The target was a bacteriocin from Eubacteriales, with the sequence: MNGMEKMTKKEMEMVTGGKCNSDYGYFFCCPANADDMVATIKNLMNSGQKDKASRYIQFCYEVCGY

The starting binder was an antibody Fv: VH: QVQLVESGGGLVKPGGSLRLSCAASGFTLSDVSTSWVRQAPGKGLEWVGRIRSKAFGGTTDYAAPVKGRFTFSRDDSKNTLYLQMSSLKTEDTALYYCTTHPIGYGDRVTLSQYWGQGTLVTVSS VL: DIQMTQSPSSLSASVGDRVTITCRASQSIGTSLNWYQQKPGKAPKFLIYAARYLAGGVPSRFRGSGSGTDFTLTISSLQPEDFATYYCQQTKSVPYTFGQGTKVEIK

In silico complex, binder last:
Amino acid sequence: MNGMEKMTKKEMEMVTGGKCNSDYGYFFCCPANADDMVATIKNLMNSGQKDKASRYIQFCYEVCGY
Amino acid sequence: QVQLVESGGGLVKPGGSLRLSCAASGFTLSDVSTSWVRQAPGKGLEWVGRIRSKAFGGTTDYAAPVKGRFTFSRDDSKNTLYLQMSSLKTEDTALYYCTTHPIGYGDRVTLSQYWGQGTLVTVSS
Amino acid sequence: DIQMTQSPSSLSASVGDRVTITCRASQSIGTSLNWYQQKPGKAPKFLIYAARYLAGGVPSRFRGSGSGTDFTLTISSLQPEDFATYYCQQTKSVPYTFGQGTKVEIK
């Protein structure tokens, strides 16, 4: 399956309509709304990815305006 | 356990200077954005400014009434935030709180925000 | 700057009452709104974030709603420990302004 080509930061921002950033040790894109933000936090925490969740929260507040 | 403790408040004359401290324990202060919020006696909450996390270069923003007179800084080795105040006015009289922006801590999927107990600054002749 | 206006400025209510506090922003802030509870002599307590999500440890009788410019905080059954002053704060853009507060007094 070759339909999952790498997308650039700029292409992801165009597709998602949101800002994306890799400065937090992970590649994150701004959630479309608060519900998506909360769902993402829950998914990360429930999968044991506490560091990634912590950095995602800071990204949302620092970059996305939440 | 997470704690913020403010200190350095006191009585100062108009035109004077004072440095407030906010010492953090139980988490790394430079990993989060923090704010100063003040409350004049008998009045509501007023946002004073914020300092961004280290990942965002520690950049600062200030409310208009304090811009140019107040400066935030952080000493990562002491896990402490500072508020340097100068050219103080009587209207700067307030209880000054430091607070984190919303954070996830421990195993929780919900957010918390921590506040110190405040330090009182009185600017009076 | 975004102005935040709370209503009412104060209210009195009995234990068990449903209490509603409103907050209006001078321009759209999406859902970038926090609610705080403050008791006399204490630091503010983080209550609700992103307009409707309960902060850690907050009882389910508290409910936030709204988006854009009009927001509400509802306490479904007022308890003695809920008498306090409540503040909204917009977090959309600096300066992160607060509403003037709503004092809830228990009869």

The site was largely helical, with nonpolar and aromatic residues such as Met37, Val38, Ile57 and Tyr61 among the charged Asp35, Lys50 and Glu62. The heavy chain initially contacted the stretch from target Lys42 to Val63, along with Tyr24, while the light chain met the region around Asp35 and the terminal Gly65 and Tyr66. Binder residues are labelled heavy or light and numbered sequentially along each chain. All structures were predicted, and every outcome reflects a computed assessment of the interface rather than a measurement.

## Design 1: light position 50

Light Ala50→Leu produced a large predicted gain over the starting antibody. In CDR-L2, alanine had only grazed target Ala34, whereas leucine packed against Ala34, Met37 and Tyr66, probably filling an underused hydrophobic patch. Light Ser32 also gained a hydrogen bond to the backbone of target Tyr66. This design became the parent, the best so far and the basis for further mutation.

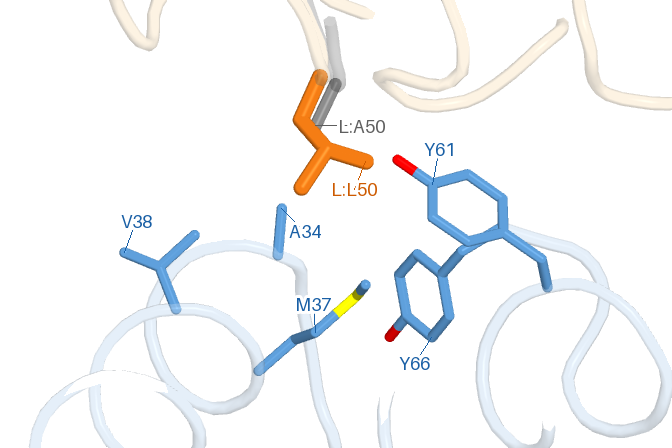
Light Ala50→Leu, with the old side chain gray, the new one orange, and target Ala34, Met37, Val38, Tyr61 and Tyr66 blue. These views use one predicted model apiece and draw its polar contacts as dashes; the discussion ignores those that don't recur across predictions.

## Design 2: heavy position 52

The predicted effect of heavy Arg52→Leu was positive. This CDR-H2 position still packed against target Glu62 but gave up its salt bridge, and heavy Ser33 lost its hydrogen bond to the same glutamate. These losses do not explain the improvement, although leucine may have been less costly to bury than a flexible, charged arginine. The mutation was retained.

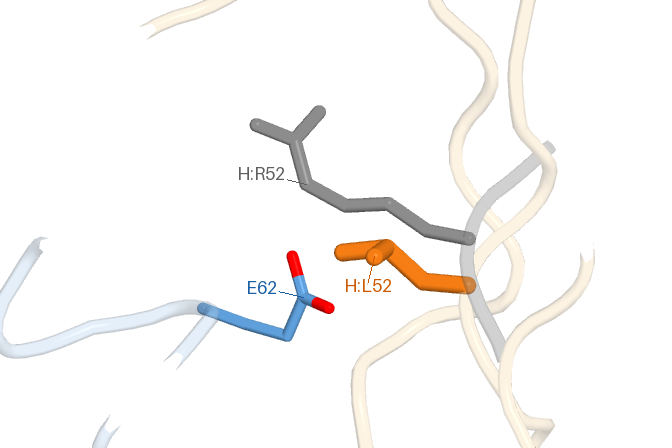
Heavy Arg52→Leu beside target Glu62.

## Design 3: heavy position 102 and light position 49

Heavy Pro102→Leu + light Tyr49→Phe gave a predicted gain. In CDR-H3, leucine kept proline's contact with target Tyr61 and also reached Ile57. At the light framework position, phenylalanine, like tyrosine, only brushed target Val38 and Tyr61.

Heavy Leu111 switched from target Ile57 to Ile41, and light Tyr53 gained contact with target Ala34 and a hydrogen bond to the Asp35 backbone. The hydrogen bond from heavy His101 to target Glu62 and the salt bridge from heavy Asp107 to target Lys50 disappeared. Broader nonpolar packing may have outweighed these losses, but neither mutation was isolated here. Both entered the parent.

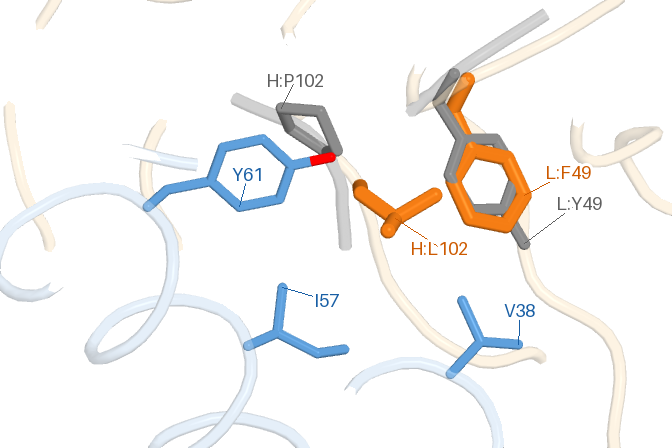
Heavy Pro102→Leu + light Tyr49→Phe with target Val38, Ile57 and Tyr61.

## Design 4: heavy position 55 and light position 50

A large predicted loss followed heavy Ala55→Gln + light Leu50→Met. The CDR-H2 glutamine kept alanine's contact with target Arg55 and added Tyr24, while methionine kept leucine's contacts with target Met37, Tyr61 and Tyr66 and added Ala34. Heavy Phe56, however, no longer met target Arg55. The contacts poorly explain so large a decline, which could not be assigned to either mutation, and the parent stood.

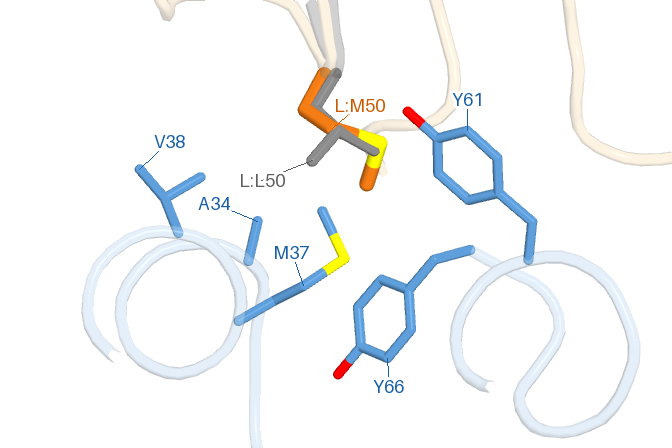
Light Leu50→Met among target Ala34, Met37, Val38, Tyr61 and Tyr66.

## Design 5: heavy position 106

Heavy Gly106→Val was predicted to be about neutral. This CDR-H3 position exchanged a backbone hydrogen bond to target Lys50 for packing against that lysine, and heavy Phe56 gained contact with target Glu62. The changes may have offset one another, and valine was not adopted.

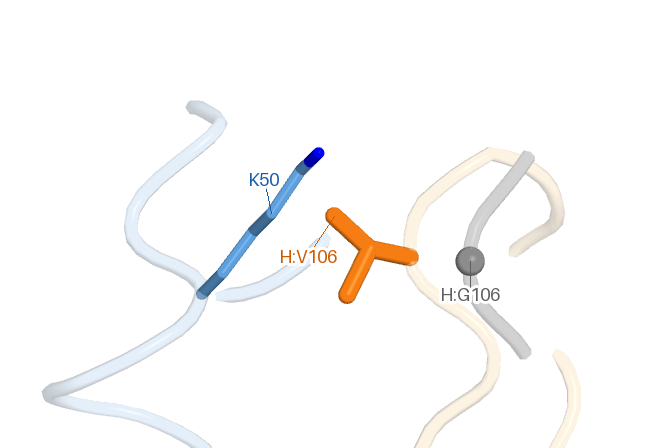
Heavy Gly106→Val next to target Lys50.

## Design 6: heavy position 104

With heavy Gly104→Ile, the prediction was essentially unchanged. Glycine had scarcely reached target Met45, whereas isoleucine extended from CDR-H3 to Met45, Lys50, Ala53, Ser54 and Ile57. Light Tyr53 meanwhile lost its hydrogen bond to the target Asp35 backbone. Much wider contact thus brought no net benefit, and the parent kept glycine.

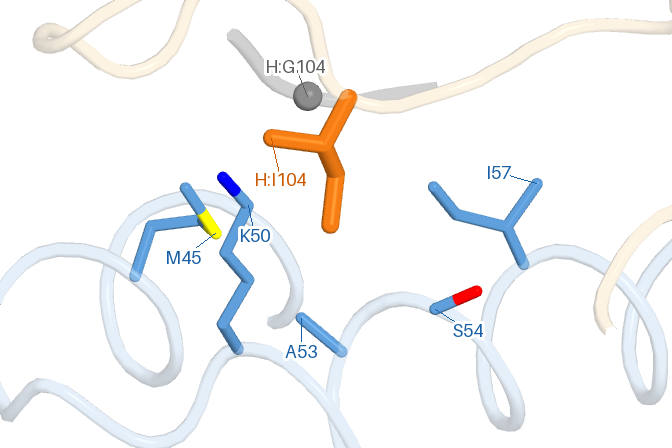
Heavy Gly104→Ile with target Met45, Lys50, Ala53, Ser54 and Ile57.

## Design 7: light positions 32 and 49

The predicted effect of light Ser32→Arg + light Phe49→Ile was strongly negative. In the parent, the CDR-L1 serine hydrogen-bonded to the target Tyr66 backbone, and phenylalanine lay near target Val38 and Tyr61. The variant could not be placed reliably on the target and was dropped. A bulky arginine, the missing aromatic ring or both could have been responsible.

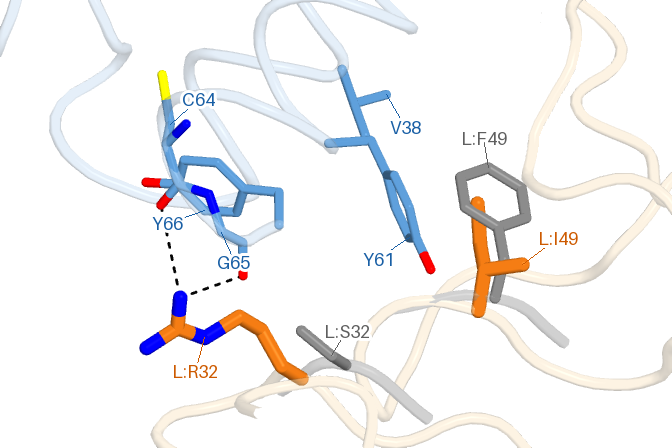
Light Ser32→Arg + light Phe49→Ile with target Val38, Tyr61, Cys64, Gly65 and Tyr66.

## Design 8: heavy position 108

Heavy Arg108→Ala yielded neither a clear predicted gain nor a loss. The CDR-H3 arginine had only skimmed target Met45, and alanine made no persistent contact, suggesting that this side chain contributed little. The parent was unchanged.

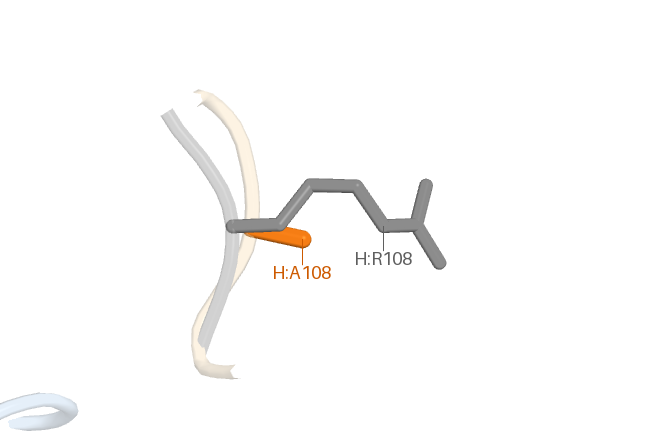
Heavy Arg108→Ala, with no target residue close enough to be drawn.

## Design 9: heavy position 102

Heavy Leu102→Asn brought a predicted loss. Asparagine packed against target Tyr61 and hydrogen-bonded to it, but lacked leucine's contact with Ile57, which heavy Leu111 picked up. The new bond apparently did not compensate for placing a polar amide on a hydrophobic surface, and leucine stayed.

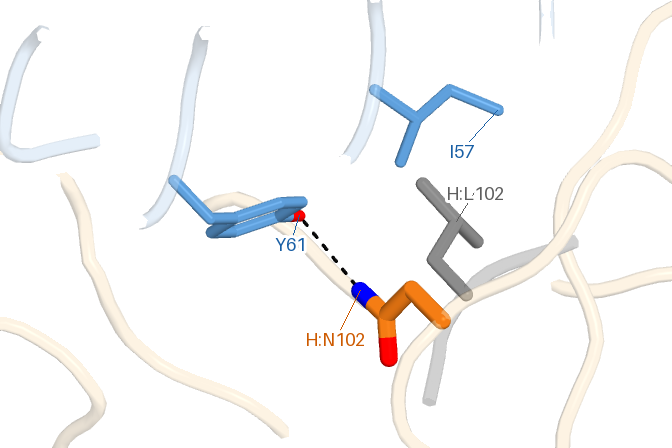
Heavy Leu102→Asn beside target Ile57 and Tyr61.

## Design 10: heavy positions 53 and 107

Combining heavy Ser53→Pro + heavy Asp107→Gly caused a large predicted loss. In CDR-H2, proline rested against target Gln58 without serine's hydrogen bond, while neither residue at heavy position 107 held a steady target contact. Heavy Ser33 gained a hydrogen bond to Gln58, but the heavy Asp31 backbone lost its own, and light Leu50 left target Tyr61. Disturbed hydrogen bonding or altered loop flexibility may have contributed. Neither mutation was kept.

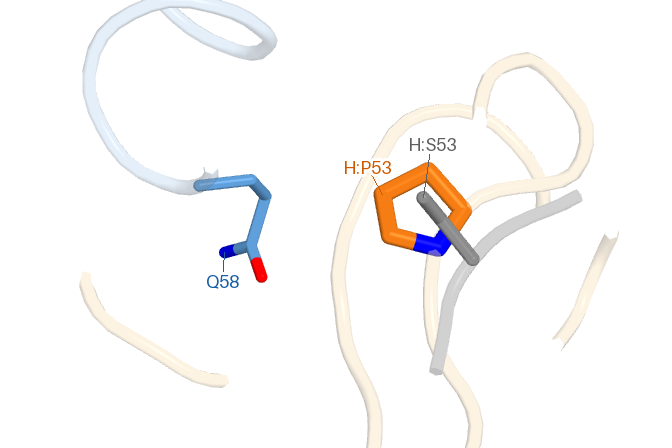
Heavy Ser53→Pro next to target Gln58.

## Design 11: heavy positions 53 and 56

For heavy Ser53→Trp + heavy Phe56→Pro, the predicted effect was negative. Tryptophan replaced serine's hydrogen bond with packing against target Tyr24, Arg55 and Gln58, but proline surrendered phenylalanine's contacts with those residues and Phe59. Heavy Ser33 gained hydrogen bonds to target Gln58 and Glu62. Against this, heavy Arg50 lost its salt bridge to Glu62, heavy Ala55 left target Arg55, and light Leu50 left target Tyr61. Tryptophan may have only partly replaced the missing ring, and the pair was set aside.

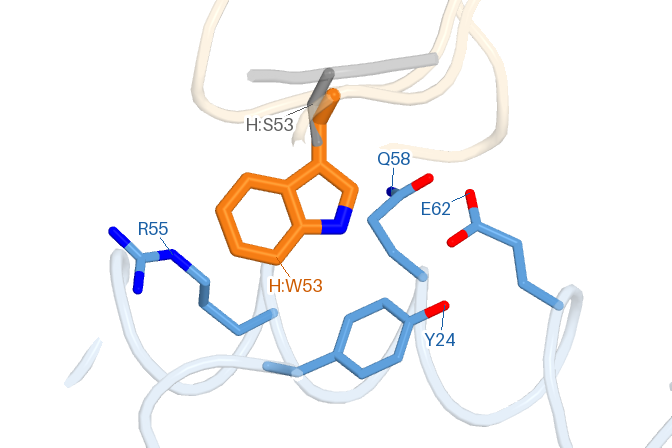
Heavy Ser53→Trp with target Tyr24, Arg55, Gln58 and Glu62.

## Design 12: heavy position 102

A predicted loss accompanied heavy Leu102→Gln. Glutamine retained contact with target Tyr61 but ceded Ile57 to heavy Leu111, and light Tyr53 lost its hydrogen bond to the target Asp35 backbone. Together with the asparagine result, this suggested a preference for a nonpolar side chain spanning Ile57 and Tyr61. The parent kept leucine.

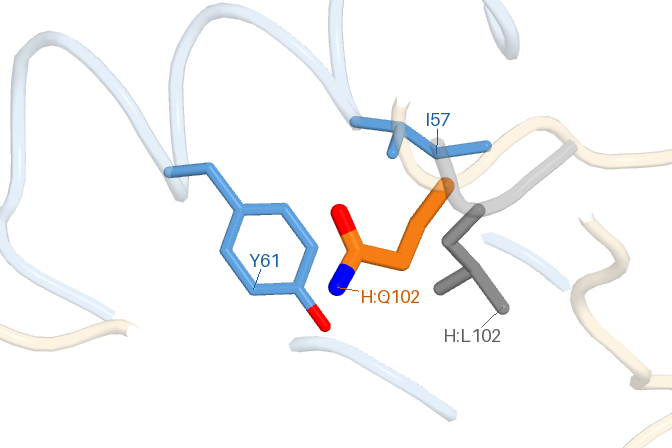
Heavy Leu102→Gln beside target Ile57 and Tyr61.

## Design 13: heavy position 53

Heavy Ser53→Val had a negative predicted effect and was not retained. Valine touched target Gln58 but had no hydroxyl to bond with it. As in the design carrying proline here, heavy Ser33 gained a hydrogen bond to Gln58 while the heavy Asp31 backbone lost one. Heavy Phe56 also parted from target Phe59, and light Leu50 from target Tyr61, suggesting that the small, polar serine helped align the wider interface.

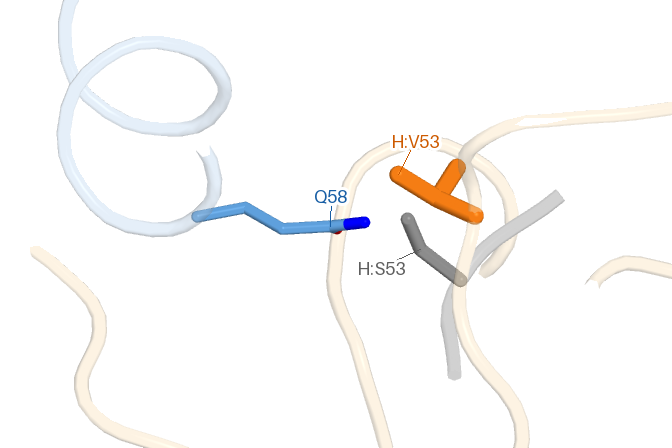
Heavy Ser53→Val next to target Gln58.

## Design 14: heavy position 52 and light position 49

Heavy Leu52→Asp + light Phe49→Met resulted in a large predicted loss. Leucine had packed against target Glu62, and phenylalanine had lightly touched target Val38 and Tyr61, but the variant gave no dependable arrangement for comparison. Repulsion between aspartate and Glu62 was one plausible cause, and removal of the framework ring another. Both mutations were discarded.

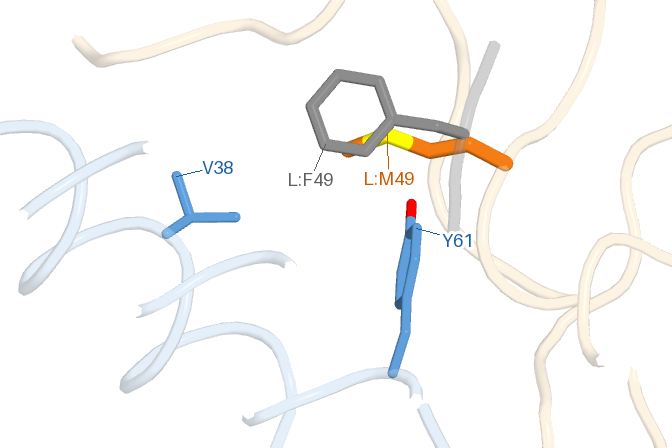
Light Phe49→Met with target Val38 and Tyr61.

## Design 15: heavy position 111

For heavy Leu111→Ile, the predicted loss was large. Both isomers packed against target Ile41, but the antibody shifted on the target. Heavy Asp31 and Ser53 lost their hydrogen bonds to target Gln58, and heavy Arg50 its salt bridge to target Glu62. Branching closer to the backbone may have changed how CDR-H3 was seated, and leucine remained in the parent.

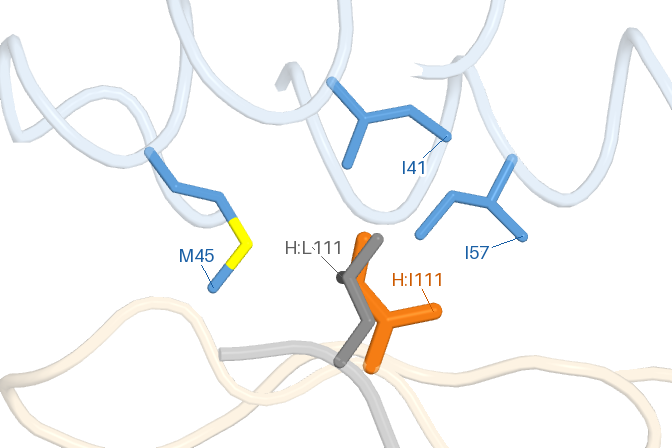
Heavy Leu111→Ile among target Ile41, Met45 and Ile57.

## Design 16: light position 49

Light Phe49→Leu had a strongly negative predicted effect and was dropped. Although phenylalanine had made only marginal contact with target Val38 and Tyr61, replacing it was enough to leave the complex without a reliable model. Since tyrosine had also supported a defined interface, an aromatic ring here may have braced the neighbouring loops.

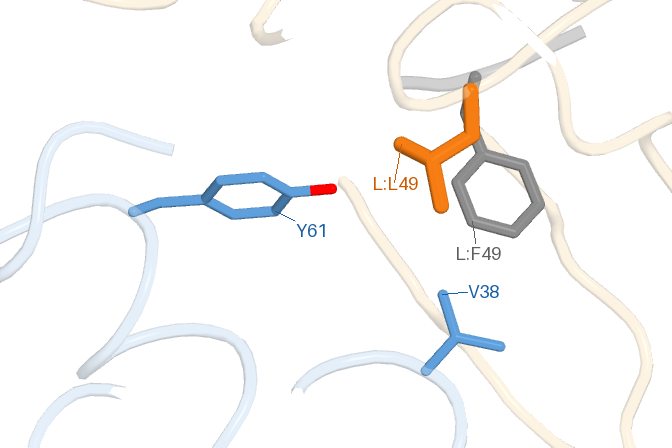
Light Phe49→Leu with target Val38 and Tyr61.

## Design 17: heavy position 56

Heavy Phe56→Trp led to a large predicted loss. Tryptophan kept the contacts with target Tyr24, Gln58 and Phe59, lost Arg55, and reached Glu62 and Val63. The larger ring may have fitted this surface less well despite touching more of it, and it was not carried forward.

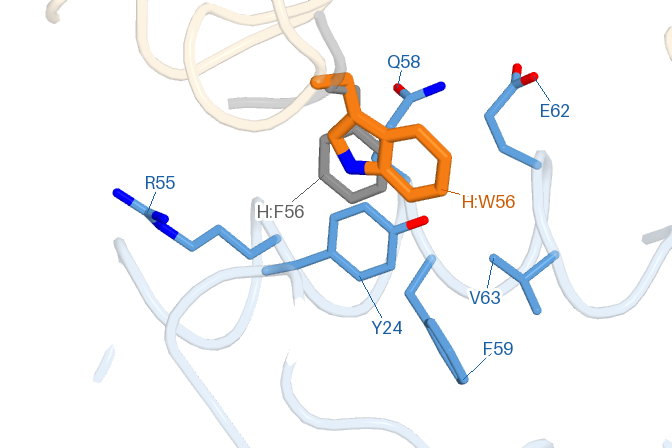
Heavy Phe56→Trp among target Tyr24, Arg55, Gln58, Phe59, Glu62 and Val63.

## The resulting interface

Design 3 was the best overall, a large predicted gain over the start. It carried light Ala50→Leu + heavy Arg52→Leu + heavy Pro102→Leu + light Tyr49→Phe.

Its sequence was: VH: QVQLVESGGGLVKPGGSLRLSCAASGFTLSDVSTSWVRQAPGKGLEWVGRILSKAFGGTTDYAAPVKGRFTFSRDDSKNTLYLQMSSLKTEDTALYYCTTHLIGYGDRVTLSQYWGQGTLVTVSS VL: DIQMTQSPSSLSASVGDRVTITCRASQSIGTSLNWYQQKPGKAPKFLIFLARYLAGGVPSRFRGSGSGTDFTLTISSLQPEDFATYYCQQTKSVPYTFGQGTKVEIK

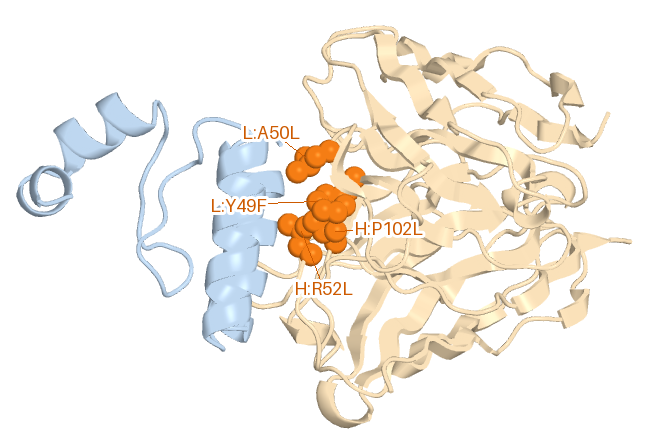
The whole final complex, with the target pale blue, the binder pale orange, and side chains that differ from the start as orange spheres.

The predictions favoured closely fitted nonpolar side chains: light Leu50 against target Met37, Tyr61 and Tyr66, heavy Leu102 across target Ile57 and Tyr61, and heavy Leu111 on target Ile41. Heavy Phe56 suited the surface formed by target Tyr24, Arg55, Gln58 and Phe59, and leucine was preferred to arginine at heavy position 52, even beside target Glu62.

Polar contacts complemented this packing. Heavy Ser53 and the heavy Asp31 backbone hydrogen-bonded to target Gln58, heavy Arg50 paired with target Glu62, light Arg52 and Tyr53 engaged target Asp35, and light Ser32 and Lys92 bonded to the target's terminal backbone.

The models disfavoured amides at heavy position 102, replacement of heavy Ser53, isoleucine at heavy 111, tryptophan at heavy 56 and loss of the aromatic ring at light 49. Extra bulk at heavy 104 or 106 offered no clear advantage. Overall, the predictions favoured side chains of matching shape, with the hydrogen bonds to target Gln58 preserved, over simply adding contact.